The starting design is an 80-residue minibinder aimed at a 4-vinyl reductase (4VR) domain-containing protein from Desulfurococcales.

Target sequence: MTSSLSEDELSKLQEAIENESILIAKDVIADLYKGFEKVMMFAGGLLYNVAKKAGKSMVKNVIERGLITPEHALEALIYTIEKSGYADRMEIVERNEKKIVIRAWGTLLGAKLSEERRKKPVDAPVVGFIAGWLEEAWGRKVDGKEVKCLAKGDPYCEFELKLK

Starting binder: MSELEEAIEVFKKAMEEAKDEDEAEEVLEKAIKYLSEKYSTDELLSMLKKIMNKDNEDSKVYAALLYQTLYYKNGNILFR

The predicted pose of the binder on its target:
Amino acid sequence: MTSSLSEDELSKLQEAIENESILIAKDVIADLYKGFEKVMMFAGGLLYNVAKKAGKSMVKNVIERGLITPEHALEALIYTIEKSGYADRMEIVERNEKKIVIRAWGTLLGAKLSEERRKKPVDAPVVGFIAGWLEEAWGRKVDGKEVKCLAKGDPYCEFELKLK
Amino acid sequence: MSELEEAIEVFKKAMEEAKDEDEAEEVLEKAIKYLSEKYSTDELLSMLKKIMNKDNEDSKVYAALLYQTLYYKNGNILFR
């Protein structure tokens, strides 16, 4: 079951994202992640962990400012990811007390890094951000992983979030 | 050499010397916190733009650090 953002919450969240975000070209970000992977050991884990902290920071900020409530955190997350350009679209395809499965189309990294088939998923920054956002909003430990990825040849990306 | 170029070298060496993921994460986290506290978002973006014009591996490492710092600091990044 998903909670819906009110029109007021949506308007405030949209305004915050549009007015407070920095703007970076998608090709620049793809190149940065390619470079990071080439020169950093443990890149996947590092990118996940940094993104998790970013997700925690952002959701904490928007909740403290009254832009959304924790009950609406999942819908607000989906809107934020789509509006930011990290994915073209996301849908919740499974949700229960211990697990949320999110399907994503057109992820920035999955799409940009799919020219060469990869053995591993590439959307660690997205998965980490999602896990951190939900963990902070709901006060539960959340671990995420990408189980399907465009860069691996799957038709879309899929993220499994385990709630503990 | 500039202060920026010295910072790049220090960070890269520290990451290369990390023995495992925990040490690498600690180095990265300290660097991110330092940069986030020292520089504004506009300054970090300006630094990122400058470093992206350089074509070498050390610059790419530092560019990634600057981007991760922006991500951590701002949280709201629009990709277009």
């Amino acid at each position: 079951m998903t909670s819906s953002l009110s029109e007021d919450e949506l308007s405030k969240l949209q305004e915050a994202i549009e007015n407070e975000s920095i703007l970076i070209a998608k090709d620049v970000i793809a190149d940065l992640y390619k470079g990071f992977e080439k020169v950093m050991m443990f890149a996947g884990g590092l990118l996940y962990n940094v993104a998790k902290k970013a997700g925690k920071s952002m959701v904490k900020n928007v909740i403290e400012r009254g832009l959304i409530t924790p009950e609406h955190a999942l819908e607000a997350l989906i809107y934020t990811i789509e509006k930011s350009g990290y994915a073209d679209r996301m849908e919740i395809v499974e949700r229960n007390e211990k697990k949320i499965v999110i399907r994503a189309w057109g992820t920035l990294l999955g799409a940009k890094l799919s020219e060469e088939r990869r053995k591993k998923p590439v959307d660690a920054p997205v998965v980490g951000f999602i896990a951190g956002w939900l963990e902070e909003a709901w006060g539960r430990k959340v671990d995420g992983k990408e189980v399907k990825c465009l860069a691996k040849g799957d038709p879309y990306c899929e993220f499994e979030l385990k709630l503990k | 050499m500039s202060e920026l170029e010295e910072a790049i070298e220090v960070f890269k060496k520290a990451m290369e010397e990390a023995k495992d993921e925990d040490e690498a994460e600690e180095v990265l986290e300290k660097a991110i916190k330092y940069l986030s506290e020292k520089y504004s978002t506009d300054e970090l973006l300006s630094m990122l733009k400058k470093i992206m014009n350089k074509d070498n591996e050390d610059s790419k490492v530092y560019a990634a650090l600057l981007y991760q710092t922006l991500y951590y600091k701002n949280g709201n990044i629009l990709f277009r």

The binder has four helices and a short closing strand. Its second and fourth helices lie against a largely hydrophobic surface that includes the target's Phe36, Leu46 and Val50. Its strand pairs backbone to backbone with the target's strand around Ile22 and Ile24. Nothing here is measured: structures and outcomes alike are computed predictions.

The first trial, K12A, trims a lysine in the binder's first helix that has no lasting contact with the target. What is the impact on binding?

Prediction: Positive, and the swap is kept. Ala12 also stays clear of the target. Contacts shift elsewhere, with binder Tyr71 gaining a hydrogen bond to target Tyr86, so any benefit is probably indirect.

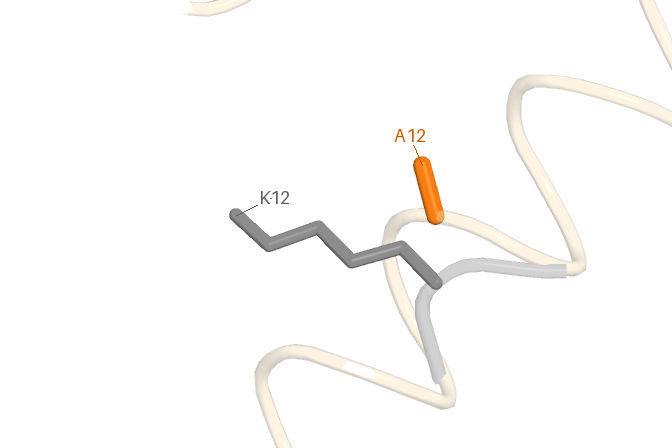
K12A, with the old side chain gray and the new one orange; target residues, blue in close-ups, are too distant to appear here. The close-ups each come from a single predicted structure, whose polar contacts are dashed; the description keeps to bonds found in a majority of the models.

Glu21, in the binder's second helix, only grazes target Met41, Phe42 and Ala43. What does E21W do to affinity?

Prediction: Lowers it sharply. No reliable bound arrangement emerges. The bulky ring may not fit this edge, though such light contacts hardly explain so large a loss.

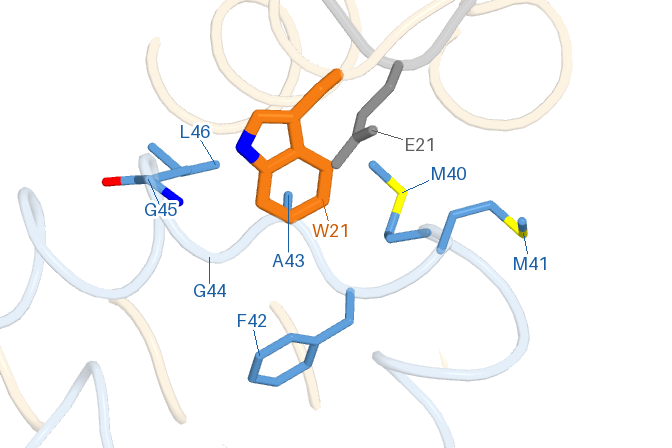
E21W overlaid on the earlier pose, beside target Met40 through Leu46.

M15I/L28Q/L70Y alters three binder helices. Met15 brushes target Met40, Leu28 rests on target Phe36 and Leu46, and Leu70 meets target Ile22. Is this a gain or a loss?

Prediction: A heavy loss, with no convincing complex. Polar glutamine on a greasy patch is a plausible cause, but the swaps cannot be judged separately.

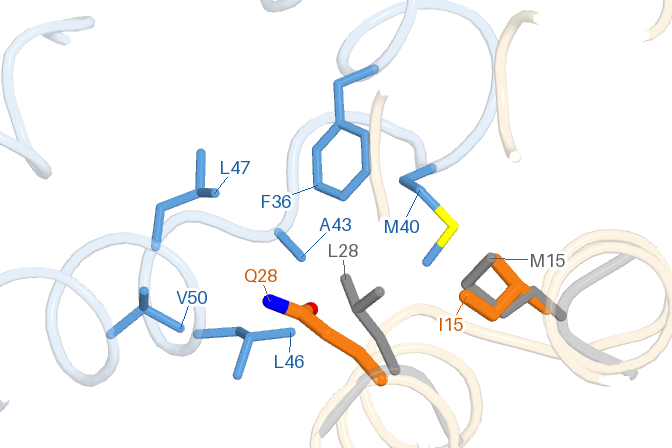
L28Q and M15I overlaid on the earlier pose, near target Phe36, Met40 and Leu46.

Ala64, in the binder's fourth helix, sits against target Phe36. Does A64M bind more tightly or more loosely than the best design so far?

Prediction: More loosely. Met64 reaches target Leu32 instead, the binder shifts, and its Leu28 loses target Leu46. In this setting, the longer side chain seems to fit only by displacing other contacts.

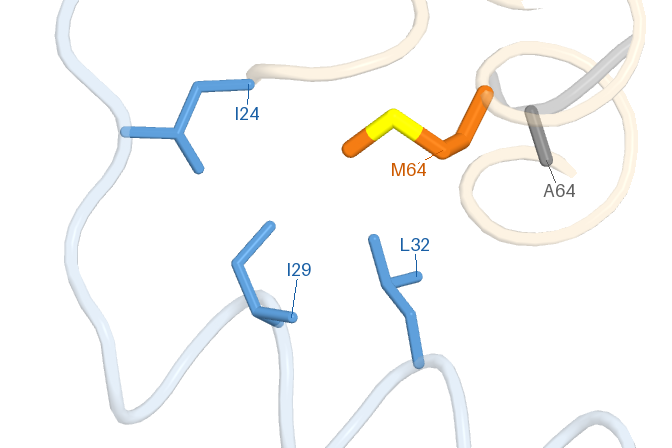
A64M near target Ile24, Ile29 and Leu32, with the old binder overlaid on the new pose.

Next is E25R/L70N/F79Y. In the binder's helices, Glu25 touches target Ala43 and Leu46, and Leu70 touches target Ile22. On its strand, Phe79 nestles among target residues including Ile29, Tyr86 and Leu108. Which way does affinity move?

Prediction: Steeply downward, and the binder cannot be placed with confidence. Each new side chain brings a charged or polar group to hydrophobic partners, which may be costly, but none can be singled out.

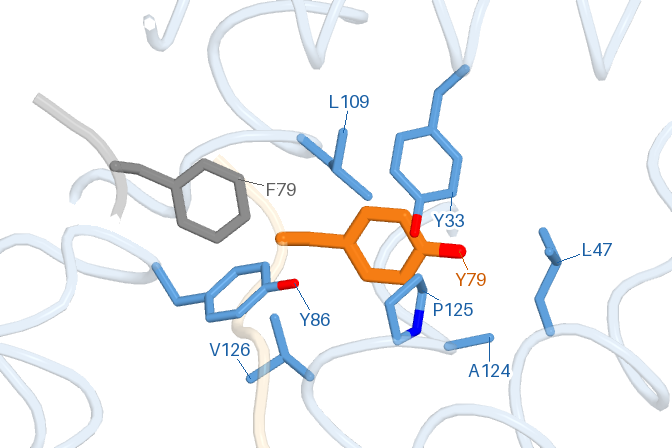
F79Y overlaid on the earlier pose, with target Tyr33, Leu47 and Tyr86.

Binder Tyr71, in the fourth helix, lies against target Val50, Ala51, Ala54, Tyr86 and Phe129. Y71A/L78F/F79M replaces it along with the strand's Phe79 and Leu78, the latter touching target Leu23 and Ser84. How is binding affected?

Prediction: Very negatively, with no dependable docking. Removing two well-embedded aromatic rings probably leaves too much space unfilled.

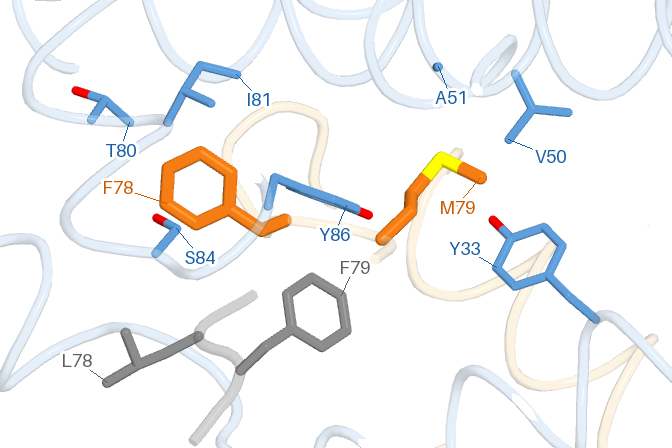
L78F and F79M overlaid on the earlier pose, with target Ile81, Ser84 and Tyr86.

E21Q/Y71S/I77F changes the binder's peripheral Glu21, its embedded Tyr71, and the strand's Ile77, which leans on target Ile24. What does that do to affinity?

Prediction: Lowers it greatly, leaving no trustworthy complex. Serine, like alanine, cannot fill the space of the binder's Tyr71 ring, a possible common cause, although other swaps accompany both.

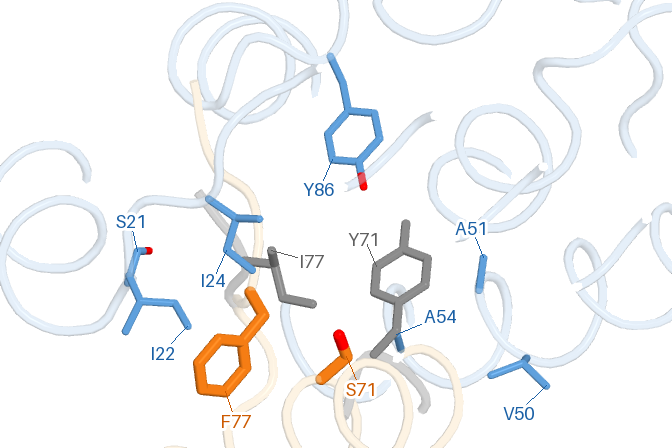
Y71S and I77F, with target Ile22, Ile24, Val50 and Tyr86.

In the binder's fourth helix, Ala63 skims target Leu32, and Tyr67 contacts target Ile24, Ile29, Leu32 and Tyr33. Its strand residue Leu78 lies by target Leu23 and Ser84. Is A63G/Y67F/L78K a gain or a loss?

Prediction: A large gain, and all three carry forward. Lys78 keeps the packing and strand pairing while adding a salt bridge to target Glu18. Phe67 stays on target Ile24 and Ile29, and Gly63 remains marginal. The new charge pair and the removal of a hydroxyl from greasy surroundings could both help.

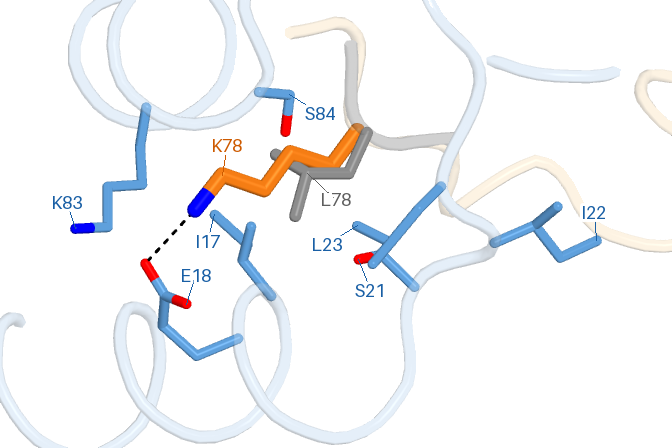
L78K, with target Glu18, Leu23, Lys83 and Ser84.

A18K/E21F/A64S changes the binder's Ala18, a loop residue with no regular partner, plus Glu21 and Ala64, which rest on target Phe42 and Phe36 respectively. Is binding tighter or looser?

Prediction: Far looser, with no credible bound position. An aromatic at binder position 21 again accompanies a loss, though serine may also be a poor partner for target Phe36.

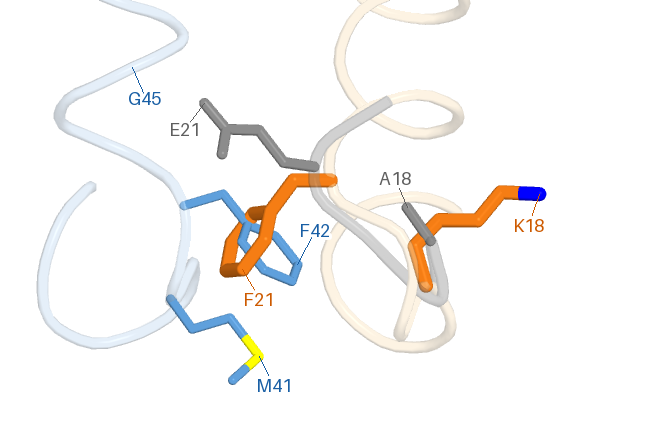
E21F and A18K overlaid on the earlier pose, near target Met41, Phe42 and Gly45.

Gln68, in the binder's fourth helix, touches target Leu47. In which direction does Q68M shift affinity?

Prediction: Upward, so it joins the best design so far. Met68 keeps that contact and adds target Phe36 and Val50. A flexible, nonpolar chain likely suits this hydrophobic patch better than an amide that needs hydrogen-bond partners.

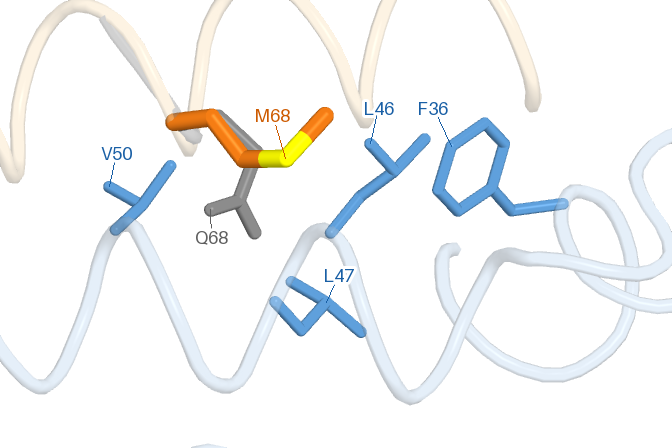
Q68M among target Phe36, Leu46, Leu47 and Val50.

The binder's loop residue Asn74 touches target Ile22 and hydrogen-bonds to the backbone of target Glu20. Binder Phe79 sits among target Lys26, Ile29, Gly85, Tyr86 and Leu108. What is the impact of N74D/F79M?

Prediction: Strongly negative. Asp74 loses its contacts, probably because its side chain cannot donate that hydrogen bond. Met79 keeps most of the ring's partners but loses target Gly85 and may fill the pocket less well. Either swap could be responsible.

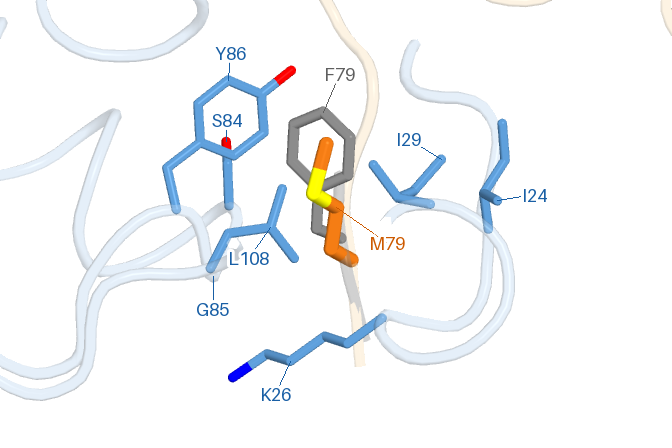
F79M among target Lys26, Ile29, Gly85, Tyr86 and Leu108.

Binder Glu25 now touches target Leu46, hydrogen-bonds to target Asn49 and forms a salt bridge with target Lys53. E25I/Y71W/R80V replaces it together with binder Tyr71, lodged by target Ala54 and Tyr86, and the terminal Arg80, whose backbone pairs with target Ile24 and Lys26. What happens to affinity?

Prediction: It rises, and all three are kept. Trp71 retains the packing and a hydrogen bond to target Tyr86 while also reaching target Pro125. Ile25 rests on target Asn49 without the polar bonds, and Val80 preserves the backbone pairing. The larger ring may fill its pocket better, though its share is not isolated.

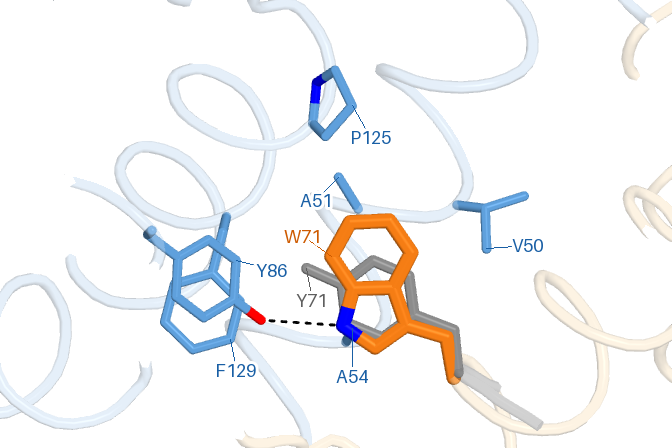
Y71W among target Val50, Ala54, Tyr86 and Pro125.

Leu48, in the binder's third helix, is just within reach of target Ile24 and Leu32. Is L48F a gain or a loss?

Prediction: Seemingly a wash, so leucine stays. Phe48 settles against target Ile24, Val28 and Leu32, while binder Phe11 loses target Met40. More local contact need not mean a better design.

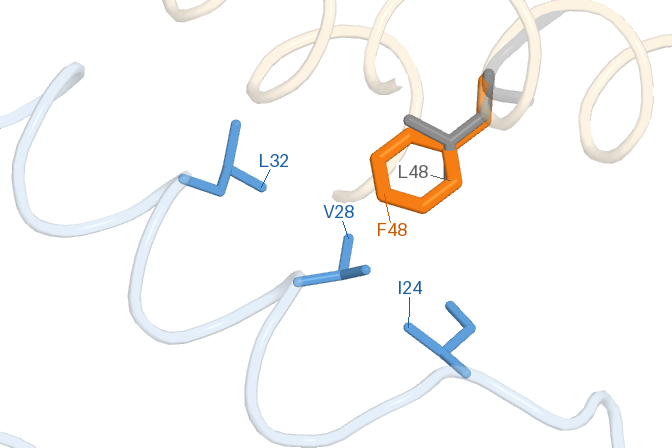
L48F beside target Ile24, Val28 and Leu32.

Met15, in the binder's first helix, lies on target Met40. Gly75, in the loop before its strand, hovers near target residues including Ala54, Ser57 and Met58. Does M15I/G75P tighten or loosen binding?

Prediction: Tightens it, and both carry forward. Ile15 keeps target Met40, while Pro75 makes firm contact with those three loop partners. Proline may both fill a gap and stiffen the loop, but isoleucine could contribute too.

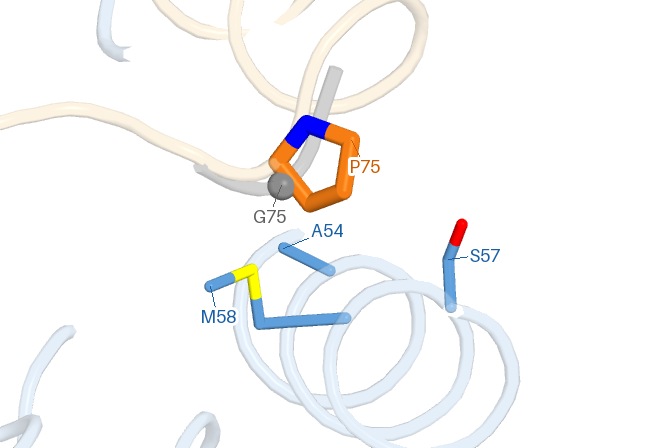
G75P beside target Ala54, Ser57 and Met58.

N56D/E57P/V80R changes the binder's loop residue Asn56, which has no stable target contact, its fourth-helix Glu57, salt-bridged to target Lys38, and its backbone-paired Val80. Which way does affinity go?

Prediction: Neither way, and the swaps are dropped. Asp56 and Pro57 do not engage the target. Arg80 touches target Leu23 and still pairs with target Ile24, but no longer Lys26. The lost bonds may be minor, or offset by the new packing.

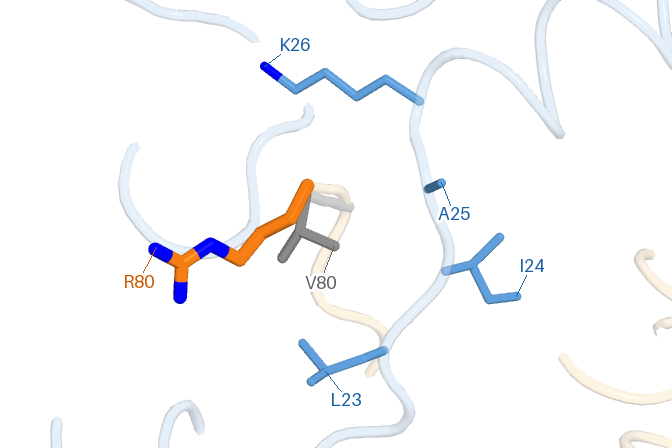
V80R beside target Leu23 through Lys26.

The binder's loop residue Asp20 grazes target Phe42, its third-helix Met52 contacts target Val28, Asp31 and Leu32, and its Ala64 meets target Phe36. What is the impact of D20G/M52V/A64M?

Prediction: Negligible, so the best design so far stands. Gly20 remains marginal, Val52 keeps only target Val28, and Met64 reaches target Leu32, Tyr33, Phe36 and Leu47. A64M alone was unfavorable earlier, so perhaps the smaller Val52 or the intervening swaps make room for it.

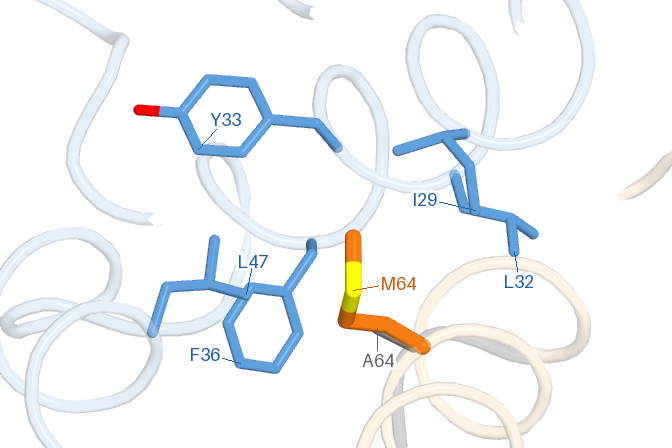
A64M among target Leu32, Tyr33, Phe36 and Leu47.

The overall best design carries K12A/M15I/E25I/A63G/Y67F/Q68M/Y71W/G75P/L78K/R80V. It is predicted to bind far better than the start, with a confidently modelled interface.

Final binder: MSELEEAIEVFAKAIEEAKDEDEAIEVLEKAIKYLSEKYSTDELLSMLKKIMNKDNEDSKVYGALLFMTLWYKNPNIKFV

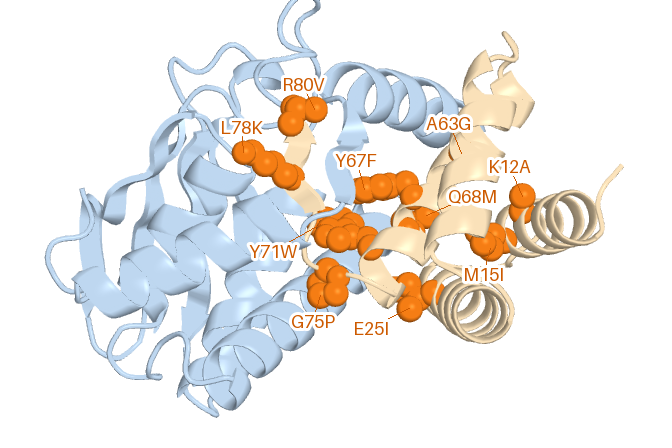
The final complex, with the target pale blue, the binder pale orange and side chains that differ from the start as orange spheres.

Against this target, the predictions favor a hydrophobic helical face joined to a paired strand. On the binder's fourth helix, that means phenylalanine at 67, a flexible nonpolar chain at 68 and a large aromatic at 71 that can hydrogen-bond to target Tyr86. The binder's Leu28 extends the greasy face, and Asn74 and Pro75 suit its loop. Along its strand, the favored set is Ile77, a lysine at 78 within reach of target Glu18, and Phe79 in the pocket by target Leu108. Position 80 works mainly through its backbone and accepts valine or arginine. Of these preferences, only methionine at 68 rests on a lone swap.

The predictions argue against aromatics at binder position 21 and against enlarging Ala64 without room for it. With less certainty, since the swaps come in groups, they also disfavor shrinking position 71, replacing Phe79, putting aspartate at 74, or making Leu28 or Leu70 polar.